# A Minibinder for 5-Formyltetrahydrofolate Cyclo-Ligase

The starting design is a 79-residue helical minibinder set against 5-formyltetrahydrofolate cyclo-ligase from Cytophagia. All structures and binding outcomes here are computed predictions, not laboratory measurements.

Target sequence: MTKKELRHVFKQQRMALSPTEAAAQSQAIARLFFASFPVADFQAIHCYLPIRRQNEVDTFPIIDTFQQQFPRTSIVVPRSLPETGEMEHYRWTPDIELLSNQWGILEPNPSTSLHFPVQKIDLVVIPLLAFDHQGNRVGYGKGFYDRFLAQCRSNVLKVGVSFFEPVETITDANAFDVRLDYCITPSNVWRFSSTPSVSTDRL

Starting binder: MRRRDLTPLERRALDAILWFDAYNDPDDPEAFREWFDLFAEQLAEDGNEGAEGLTEDELYEYFKAAFREYRAEEARRAQ

Co-folded model of the target and the binder:
């Protein structure tokens, strides 16, 4: 299936999840995240704020756990700029002010929030609609994360989150698209081989 | 390349279109209608500024035309 076909199919499937199902599956994803990664070794993690209208995987269980159990880890959250396809990145402070725009999209207040340098990010939690067994992903199609990840360190850990199992192959995957290192579904952690070597567990 | 002052209607429509396009399949008619309804609700909260006297059907046709123009401009920039 192509990226366009997968966006349609998986958007429909994601929207069909009840709030109770989505919440339970988001909790399961968060539990697997903390069970599977050496999170105490991270200095900074980047985590998107879920778009409720899109029924995205809820990342607040991940964010809340870092705040409560790993307070030395910096949490970094984005503000999207749709006109340019870029993102701004801000450090989550205890007094962070989150704004909800008129479309129900959460973002850090740019006037009161601290910019965070992307080169210091150790791990990125990546939203997606679908992924395959090679670590290719399908997002909304505007390249926000491909542009962002290109600015990160080459060894940044790229971790997708999804309610759904991988598809066999994304037939129109672009050679310039940034691949995942891992993807977490409610019952599995999927690890991808990177070319030319098998994925390393280094941070 | 030239930035122009947009009317209040043009600004609200462009903002709704930018966010719709950022997070939805541009060919999804249900999502498009949902975003039109949000745009129309926001406009009504501000007294229908720039859309006084338009029916909902006329406003919807305006929103569709604005989206088509946006997509045409995006296609030209990709070349």
């Amino acid at each position: 299936m192509t990226k366009k076909e997968l966006r349609h199919v998986f958007k429909q499937q994601r929207m069909a999840l009840s709030p109770t199902e989505a919440a339970a599956q988001s909790q399961a994803i968060a539990r697997l995240f903390f069970a599977s990664f050496p999170v105490a070794d991270f200095q900074a993690i980047h985590c998107y704020l879920p778009i409720r209208r899109q029924n995205e995987v809820d990342t607040f269980p991940i964010i809340d756990t870092f705040q409560q159990q790993f307070p030395r880890t910096s949490i970094v959250v984005p503000r999207s700029l749709p006109e340019t396809g870029e993102m701004e990145h801000y450090r989550w402070t205890p007094d962070i002010e989150l704004l909800s725009n008129q479309w129900g999209i959460l973002e850090p207040n740019p006037s009161t929030s601290l910019h965070f340098p992307v080169q210091k990010i150790d791990l990125v939690v990546i939203p997606l609609l679908a992924f395959d067994h090679q670590g290719n992903r399908v997002g909304y199609g505007k390249g926000f994360y491909d542009r962002f990840l290109a600015q990160c360190r080459s060894n940044v850990l790229k971790v997708g989150v999804s309610f759904f199992e991988p598809v066999e192959t994304i037939t129109d995957a672009n050679a310039f698209d940034v691949r995942l290192d891992y993807c977490i579904t409610p019952s599995n952690v999927w690890r991808f081989s990177s070319t030319p070597s098998v994925s390393t567990d280094r941070l | 390349m030239r930035r122009r002052d947009l009317t209040p209607l043009e600004r609200r429509a462009l903002d709704a279109i930018l966010w719709f396009d950022a997070y939805n399949d541009p060919d999804d008619p249900e999502a498009f209608r949902e975003w039109f309804d949000l745009f129309a609700e926001q406009l009504a909260e501000d007294g229908n500024e720039g859309a006084e006297g338009l029916t909902e059907d006329e406003l919807y046709e305006y929103f569709k035309a604005a989206f088509r123009e946006y997509r045409a401009e995006e296609a030209r920039r990709a070349q």

On the binder's first helix, Trp19 lies against the target's Ser80, Pro82, Trp103 and Ile105, while Tyr23 meets target Ile51, Ile105 and Tyr140. Binder Asp15 and Ala16 also touch target Trp103, as do Trp35 and Leu38 from the second helix. In the connecting loop, Asn24 hydrogen-bonds to target Lys11 and Gln54. Binder Asp21, Asp27 and Glu34 form salt bridges with target Lys142, Lys4 and Arg53, respectively.

Each mutant is made from, and compared with, the best design so far, called the template. All swaps are in the binder.

## L18V, D21Q and A22L

These swaps yield a binder predicted to grip less firmly than the template. The shorter Val18 keeps target Pro82 but loses Glu83, Gln21 trades the salt bridge to target Lys142 for a hydrogen bond, and Leu22 reaches beyond target Phe144 to Pro82 and Lys142. Binder Trp19 and Tyr23 lose their contacts with target Ser80, suggesting that the first helix sits differently.

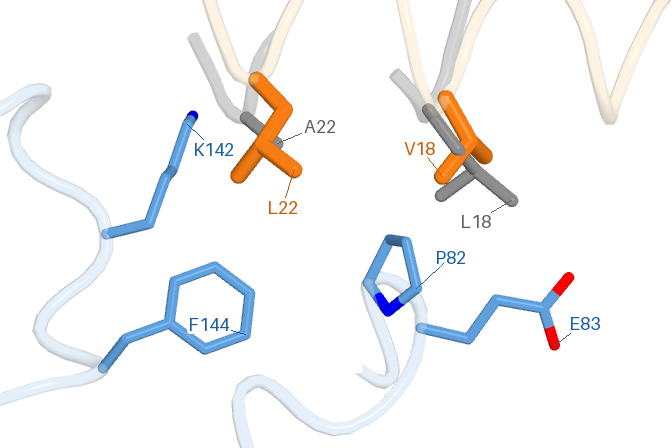
A22L and L18V near target Pro82, Glu83, Lys142 and Phe144, with old side chains gray, new ones orange and target residues blue. Dashes in these pictures mark polar contacts in a single prediction; the discussion ignores those that don't recur across predictions.

## A22Y

The predicted effect of A22Y on binding is essentially nil. The new ring keeps contact with target Phe144 and hydrogen-bonds to target Ser80, but binder Tyr23 gives up its own bond to that serine. Gain and loss may cancel, and the template stays.

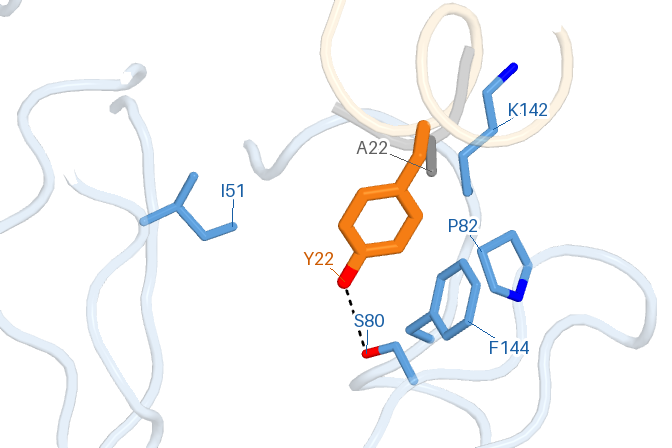
A22Y beside target Ser80, Pro82 and Phe144.

## D15E and W35M

Think of this pair as neutral for predicted binding. Glu15 lacks the hydrogen bonds that Asp15 makes to target Gln102 and Trp103, and Met35 keeps target Trp103 but loses Arg53. A new contact between binder Gln42 and target Trp103 may partly compensate. Neither swap is kept.

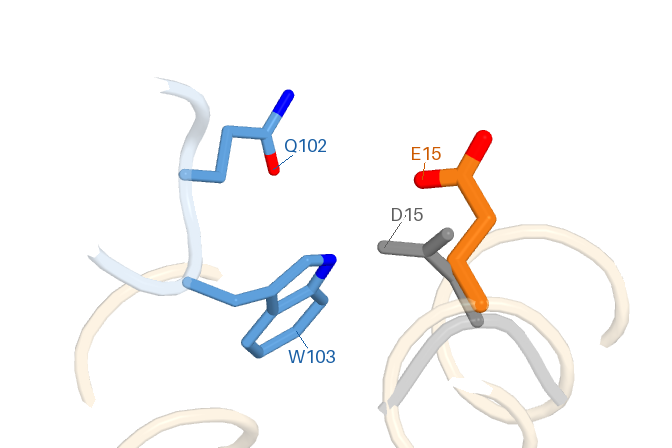
D15E beside target Gln102 and Trp103.

## D21E and A22K

Introducing D21E and A22K sharply decreases predicted affinity. The mutant cannot be placed reliably, so its contacts are unknown. In the template, Asp21 pairs with target Lys142 and Ala22 touches target Phe144. A lysine at 22 might bring like charges together, though its effect is not isolated.

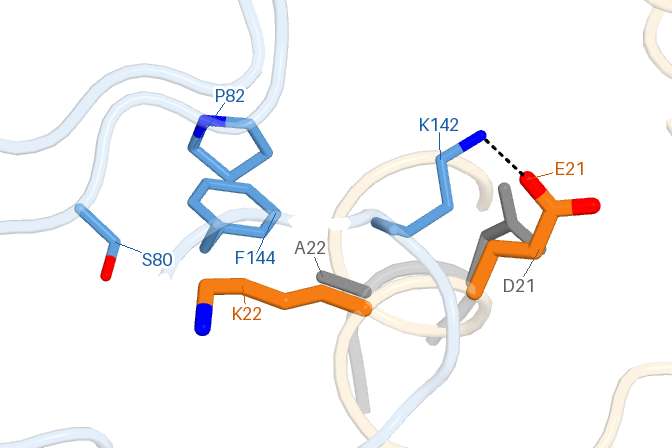
A22K and D21E with target Pro82, Lys142 and Phe144.

## F39L

F39L yields a binder expected to hold about as firmly as the template, which stays. Both side chains only graze target Trp103 from the second helix, so exchanging one hydrophobic group for another probably changes little here.

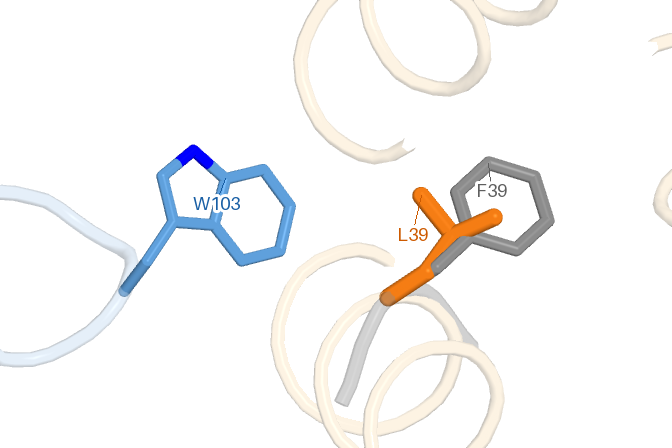
F39L near target Trp103.

## A16S and L18W

The computed effect of these swaps on binding is unfavorable. Ser16 still meets target Trp103, and Trp18 target Pro82 and Glu83. The losses lie elsewhere: binder Asp15 and Tyr23 lose hydrogen bonds to target Trp103 and Ser80, and binder Ala22 leaves target Phe144. The added bulk may displace the first helix.

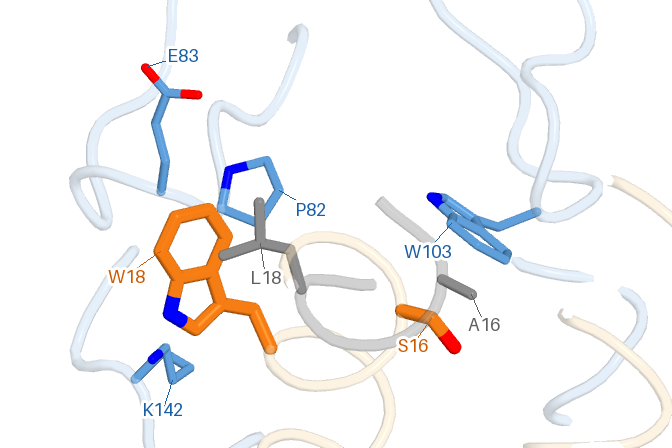
L18W and A16S beside target Pro82, Glu83 and Trp103.

## A16Y, W19L and Q42H

This trio amounts to a severe downgrade in predicted binding, with no dependable bound arrangement. Leucine probably cannot cover the broad surface under the Trp19 ring, and tyrosine at 16 may crowd target Trp103. Binder Gln42, which touches target Gln102, changes too, so the blame cannot be assigned.

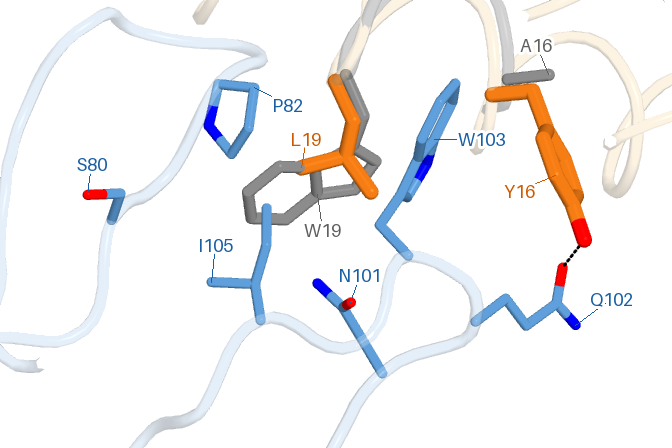
W19L and A16Y with target Ser80, Pro82, Trp103 and Ile105.

## D21L and Y23F

Introducing D21L and Y23F increases predicted affinity, and this mutant becomes the template. Phe23 lacks the hydroxyl that bonds to target Ser80, but its ring stays against Ile51, Ile105 and Tyr140, and its backbone gains a hydrogen bond to target Lys11. Leu21 gives up the salt bridge to target Lys142, while binder Asp25 gains one to target Arg7. A plain ring may suit the largely nonpolar patch, although neither swap is tested alone.

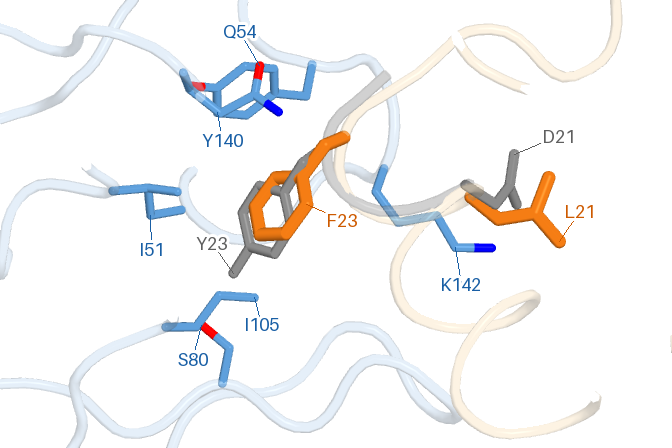
Y23F and D21L among target Ile51, Ser80, Ile105, Tyr140 and Lys142.

## A16G, W35Y and A66V

These swaps yield a binder modelled to grip more firmly, and all are carried forward. Gly16 largely withdraws from target Trp103, Tyr35 maintains aromatic contact with it, and Val66, on the third helix, has no lasting target partner. Binder Ala22 gains target Pro82, Asn24 bonds to target Gln54, and Asp28 pairs with target Lys11. Meanwhile binder Leu18 leaves that proline, and the recent links from Phe23 and Asp25 to target Lys11 and Arg7 lapse. Smaller residues around the target tryptophan may let the binder settle differently.

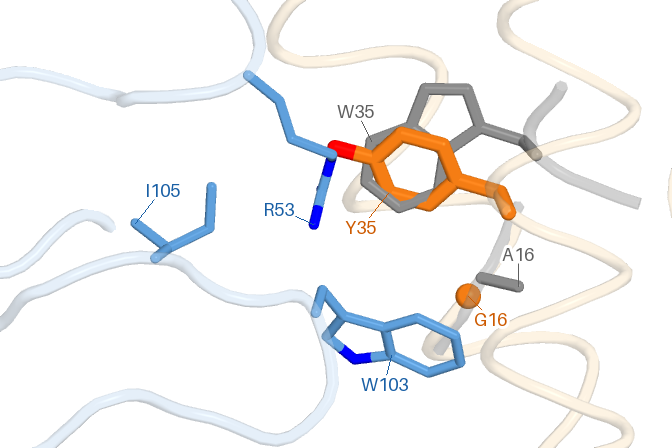
W35Y and A16G near target Arg53, Trp103 and Ile105.

## E34L

The effect of E34L on predicted binding is negligible, and the template stands. Glu34 now only brushes target Arg53, whereas leucine rests against it. The salt bridge from binder Asp28 to target Lys11 disappears, perhaps offsetting that contact.

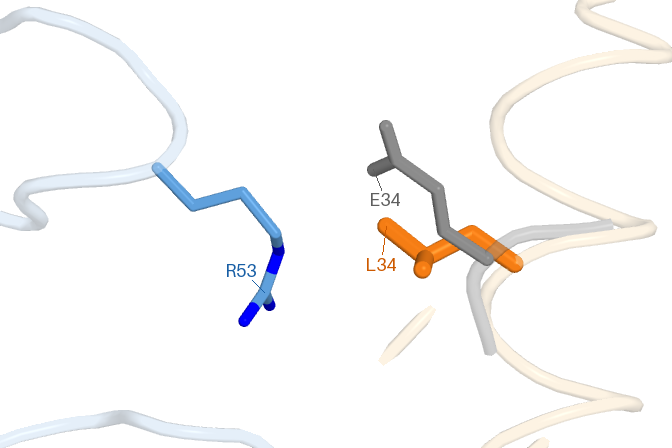
E34L beside target Arg53.

## F23I

Think of F23I as a neutral swap for computed binding. Isoleucine keeps target Ile51 and Tyr140, loses Ile105, and touches Gln54 without the former backbone hydrogen bond. Other contacts shift in both directions. A branched hydrocarbon apparently can stand in for the ring, but the template retains Phe23.

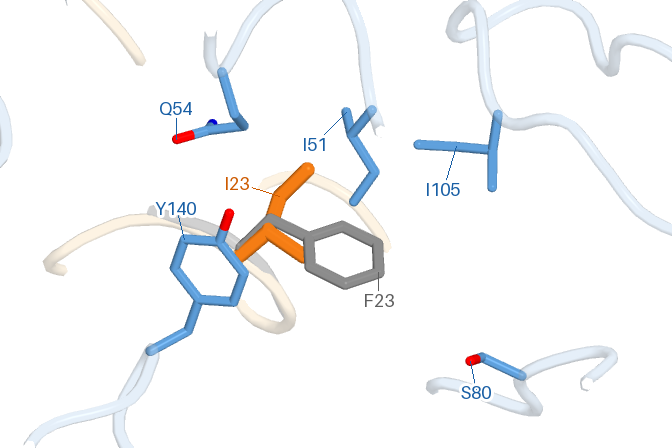
F23I among target Ile51, Gln54, Ile105 and Tyr140.

## D25Q and E74Y

Introducing this pair leaves predicted affinity about unchanged. Salt bridges from loop residue Asp25 to target Lys4 and from third-helix Glu74 to target Lys142 both go. Tyr74 finds no stable partner, but Gln25 lies against target Arg7 and hydrogen-bonds to the backbone of target Tyr140, possibly making up the difference. The pair is not kept.

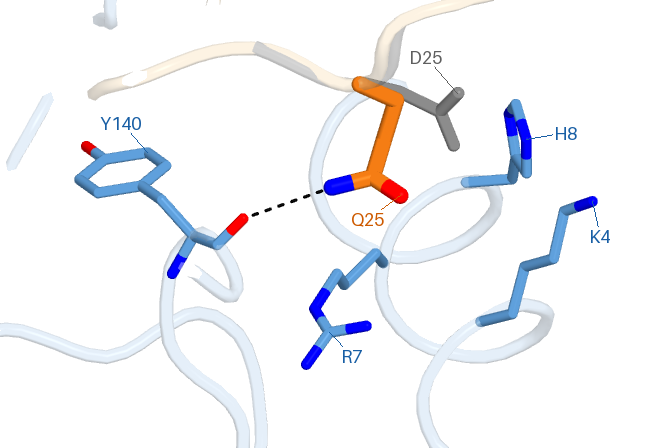
D25Q near target Lys4, Arg7, His8 and Tyr140.

## L38Q, F39Y and E74D

These swaps yield a binder predicted to grip far less firmly. Gln38 loses the leucine's contact with target Trp103, and the shorter Asp74 no longer pairs with target Lys142. Tyr39 keeps target Trp103 and adds a hydrogen bond to Gln102, but the binder loop loses links from Asn24 to target Gln54 and from Asp28 to target Lys11. Stripping nonpolar cover from the tryptophan is one plausible cause.

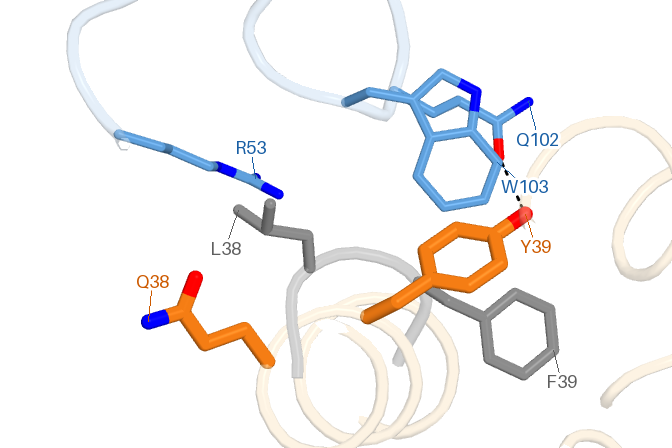
L38Q and F39Y near target Arg53, Gln102 and Trp103, with the old binder laid onto the new pose.

## D15E, L18A and L21D

The modelled effect of this trio on binding is unfavorable. Asp21 restores the salt bridge to target Lys142, but Glu15 loses the hydrogen bond to target Trp103, and Ala18 touches target Pro82 instead of Glu83. Binder Asp28 also parts from target Lys11. Because D15E is tolerated in an earlier mutant, it cannot simply take the blame.

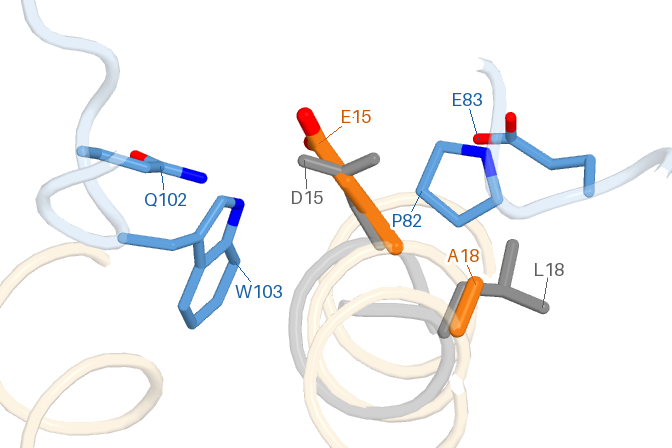
D15E and L18A beside target Pro82, Glu83, Gln102 and Trp103.

## L18Y, L21W and Y35D

Consider these swaps a major downgrade to predicted binding. No trustworthy pose emerges, so contacts cannot explain the result. Aspartate replaces an aromatic neighbor of target Trp103 with a charge that would be costly to bury, while the larger rings at 18 and 21 might crowd target Glu83 and Lys142.

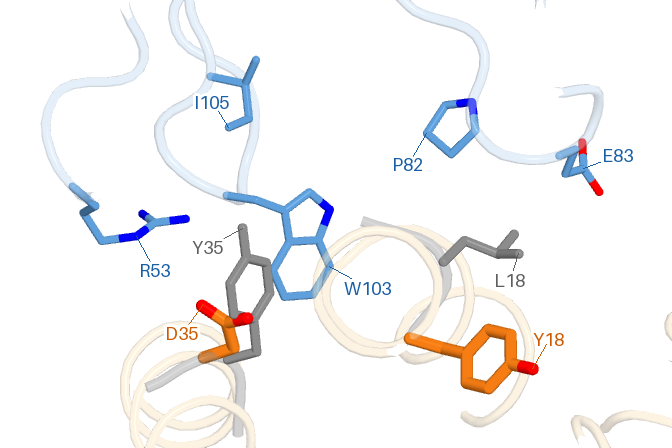
Y35D and L18Y near target Arg53, Glu83 and Trp103, with the mutant laid onto the earlier design's pose.

## E45K

Introducing E45K raises predicted affinity, and the swap joins the template. Neither glutamate nor lysine at this second-helix position makes lasting contact with the target, so the interface offers no direct explanation. The charge reversal might act through interactions within the binder.

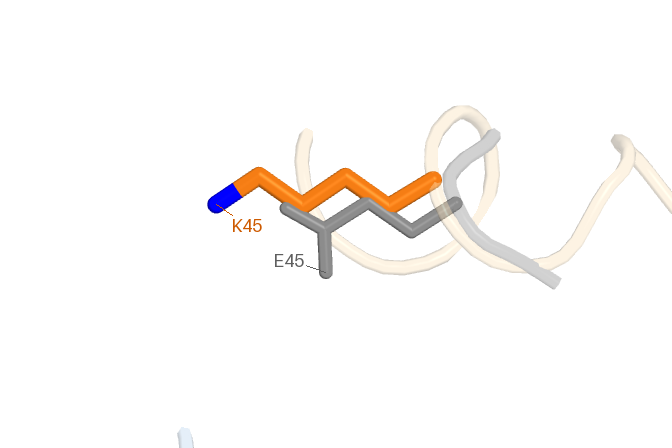
E45K, with no target residue close enough to be drawn.

## W19V, N24Q and L38M

This trio yields a binder expected to hold much more weakly. Val19 retains target Trp103 but loses Ser80, Pro82 and Ile105. Gln24 bonds to target Lys11 but no longer to Gln54, and binder Asp15 lets go of target Trp103. New contacts from Met38 to target Arg53 and binder Arg3 to target Glu83 do not compensate. Losing the broad ring at 19 is a likely contributor.

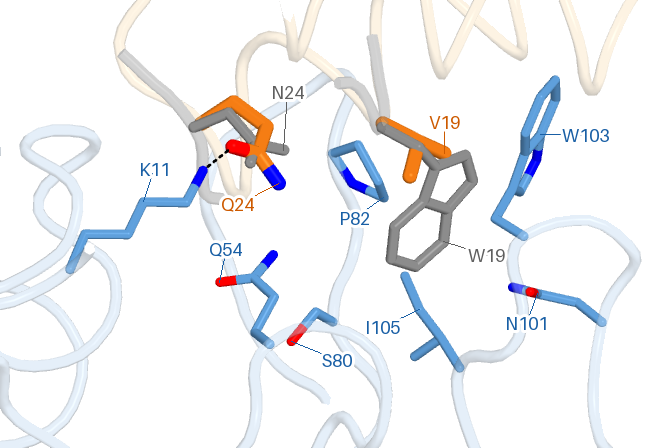
W19V and N24Q with target Lys11, Gln54, Ser80, Pro82, Trp103 and Ile105.

## R3Y, F23H and N24S

The predicted effect of these swaps on binding is adverse. The more polar His23 keeps target Ile51 and Ile105 but loses Tyr140, and Ser24, probably too short, forms neither of the asparagine's hydrogen bonds to target Lys11 and Gln54. Binder position 3 has no persistent target contact before or after, making the other swaps likelier causes.

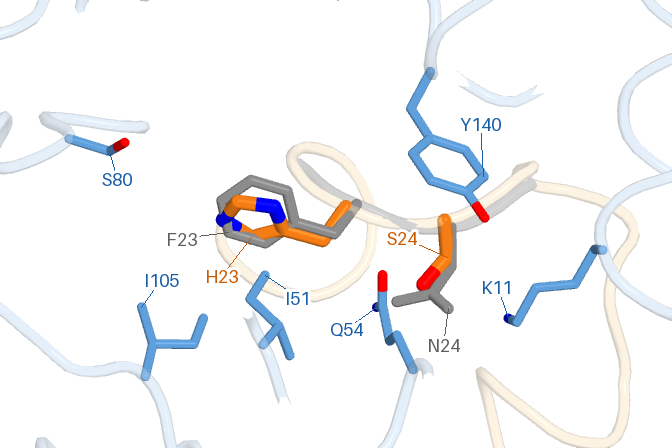
F23H and N24S among target Lys11, Ile51, Gln54, Ile105 and Tyr140.

## The resulting design and what the target favors

The best design is the E45K mutant, which also carries A16G, D21L, Y23F, W35Y and A66V. It is predicted to bind far better than the start, with a confidently modelled interface.

Final binder: MRRRDLTPLERRALDGILWFLAFNDPDDPEAFREYFDLFAEQLAKDGNEGAEGLTEDELYEYFKAVFREYRAEEARRAQ

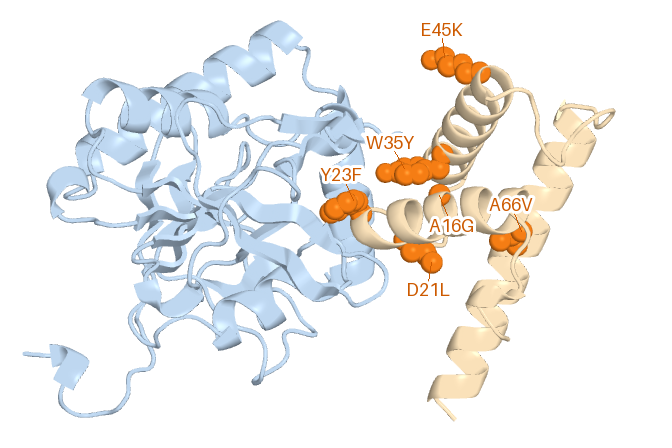
The whole final complex, with the target pale blue, the binder pale orange and side chains that differ from the start as orange spheres.

The predictions favor a nonpolar surround for target Trp103, supplied by binder Trp19, Tyr35, Leu38 and Phe39, with Asp15 adding a hydrogen bond and a very small residue at 16 leaving room. Trp19 also spans target Ser80, Pro82 and Ile105, and both mutants that shrink it fare far worse, albeit alongside other swaps. Binder position 23 suits a hydrophobic side chain, phenylalanine or isoleucine, against target Ile51 and Tyr140. Binder Leu18 and Ala22 cover target Glu83, Pro82 and Phe144.

Around this core, the favored design uses Asn24 to link target Lys11 and Gln54, and acidic residues at 27, 28, 34 and 74 to meet target Lys4, Lys11, Arg53 and Lys142. Several salt bridges appear dispensable, and a gain can come without any new contact, as with Lys45.

The warnings all come from combined swaps and remain inferences. The predictions favor avoiding a smaller side chain at binder position 19, bulk at 16 or 18, lysine at 22, a change of length at 24, and aspartate at 35 or glutamine at 38 beside the target's tryptophan.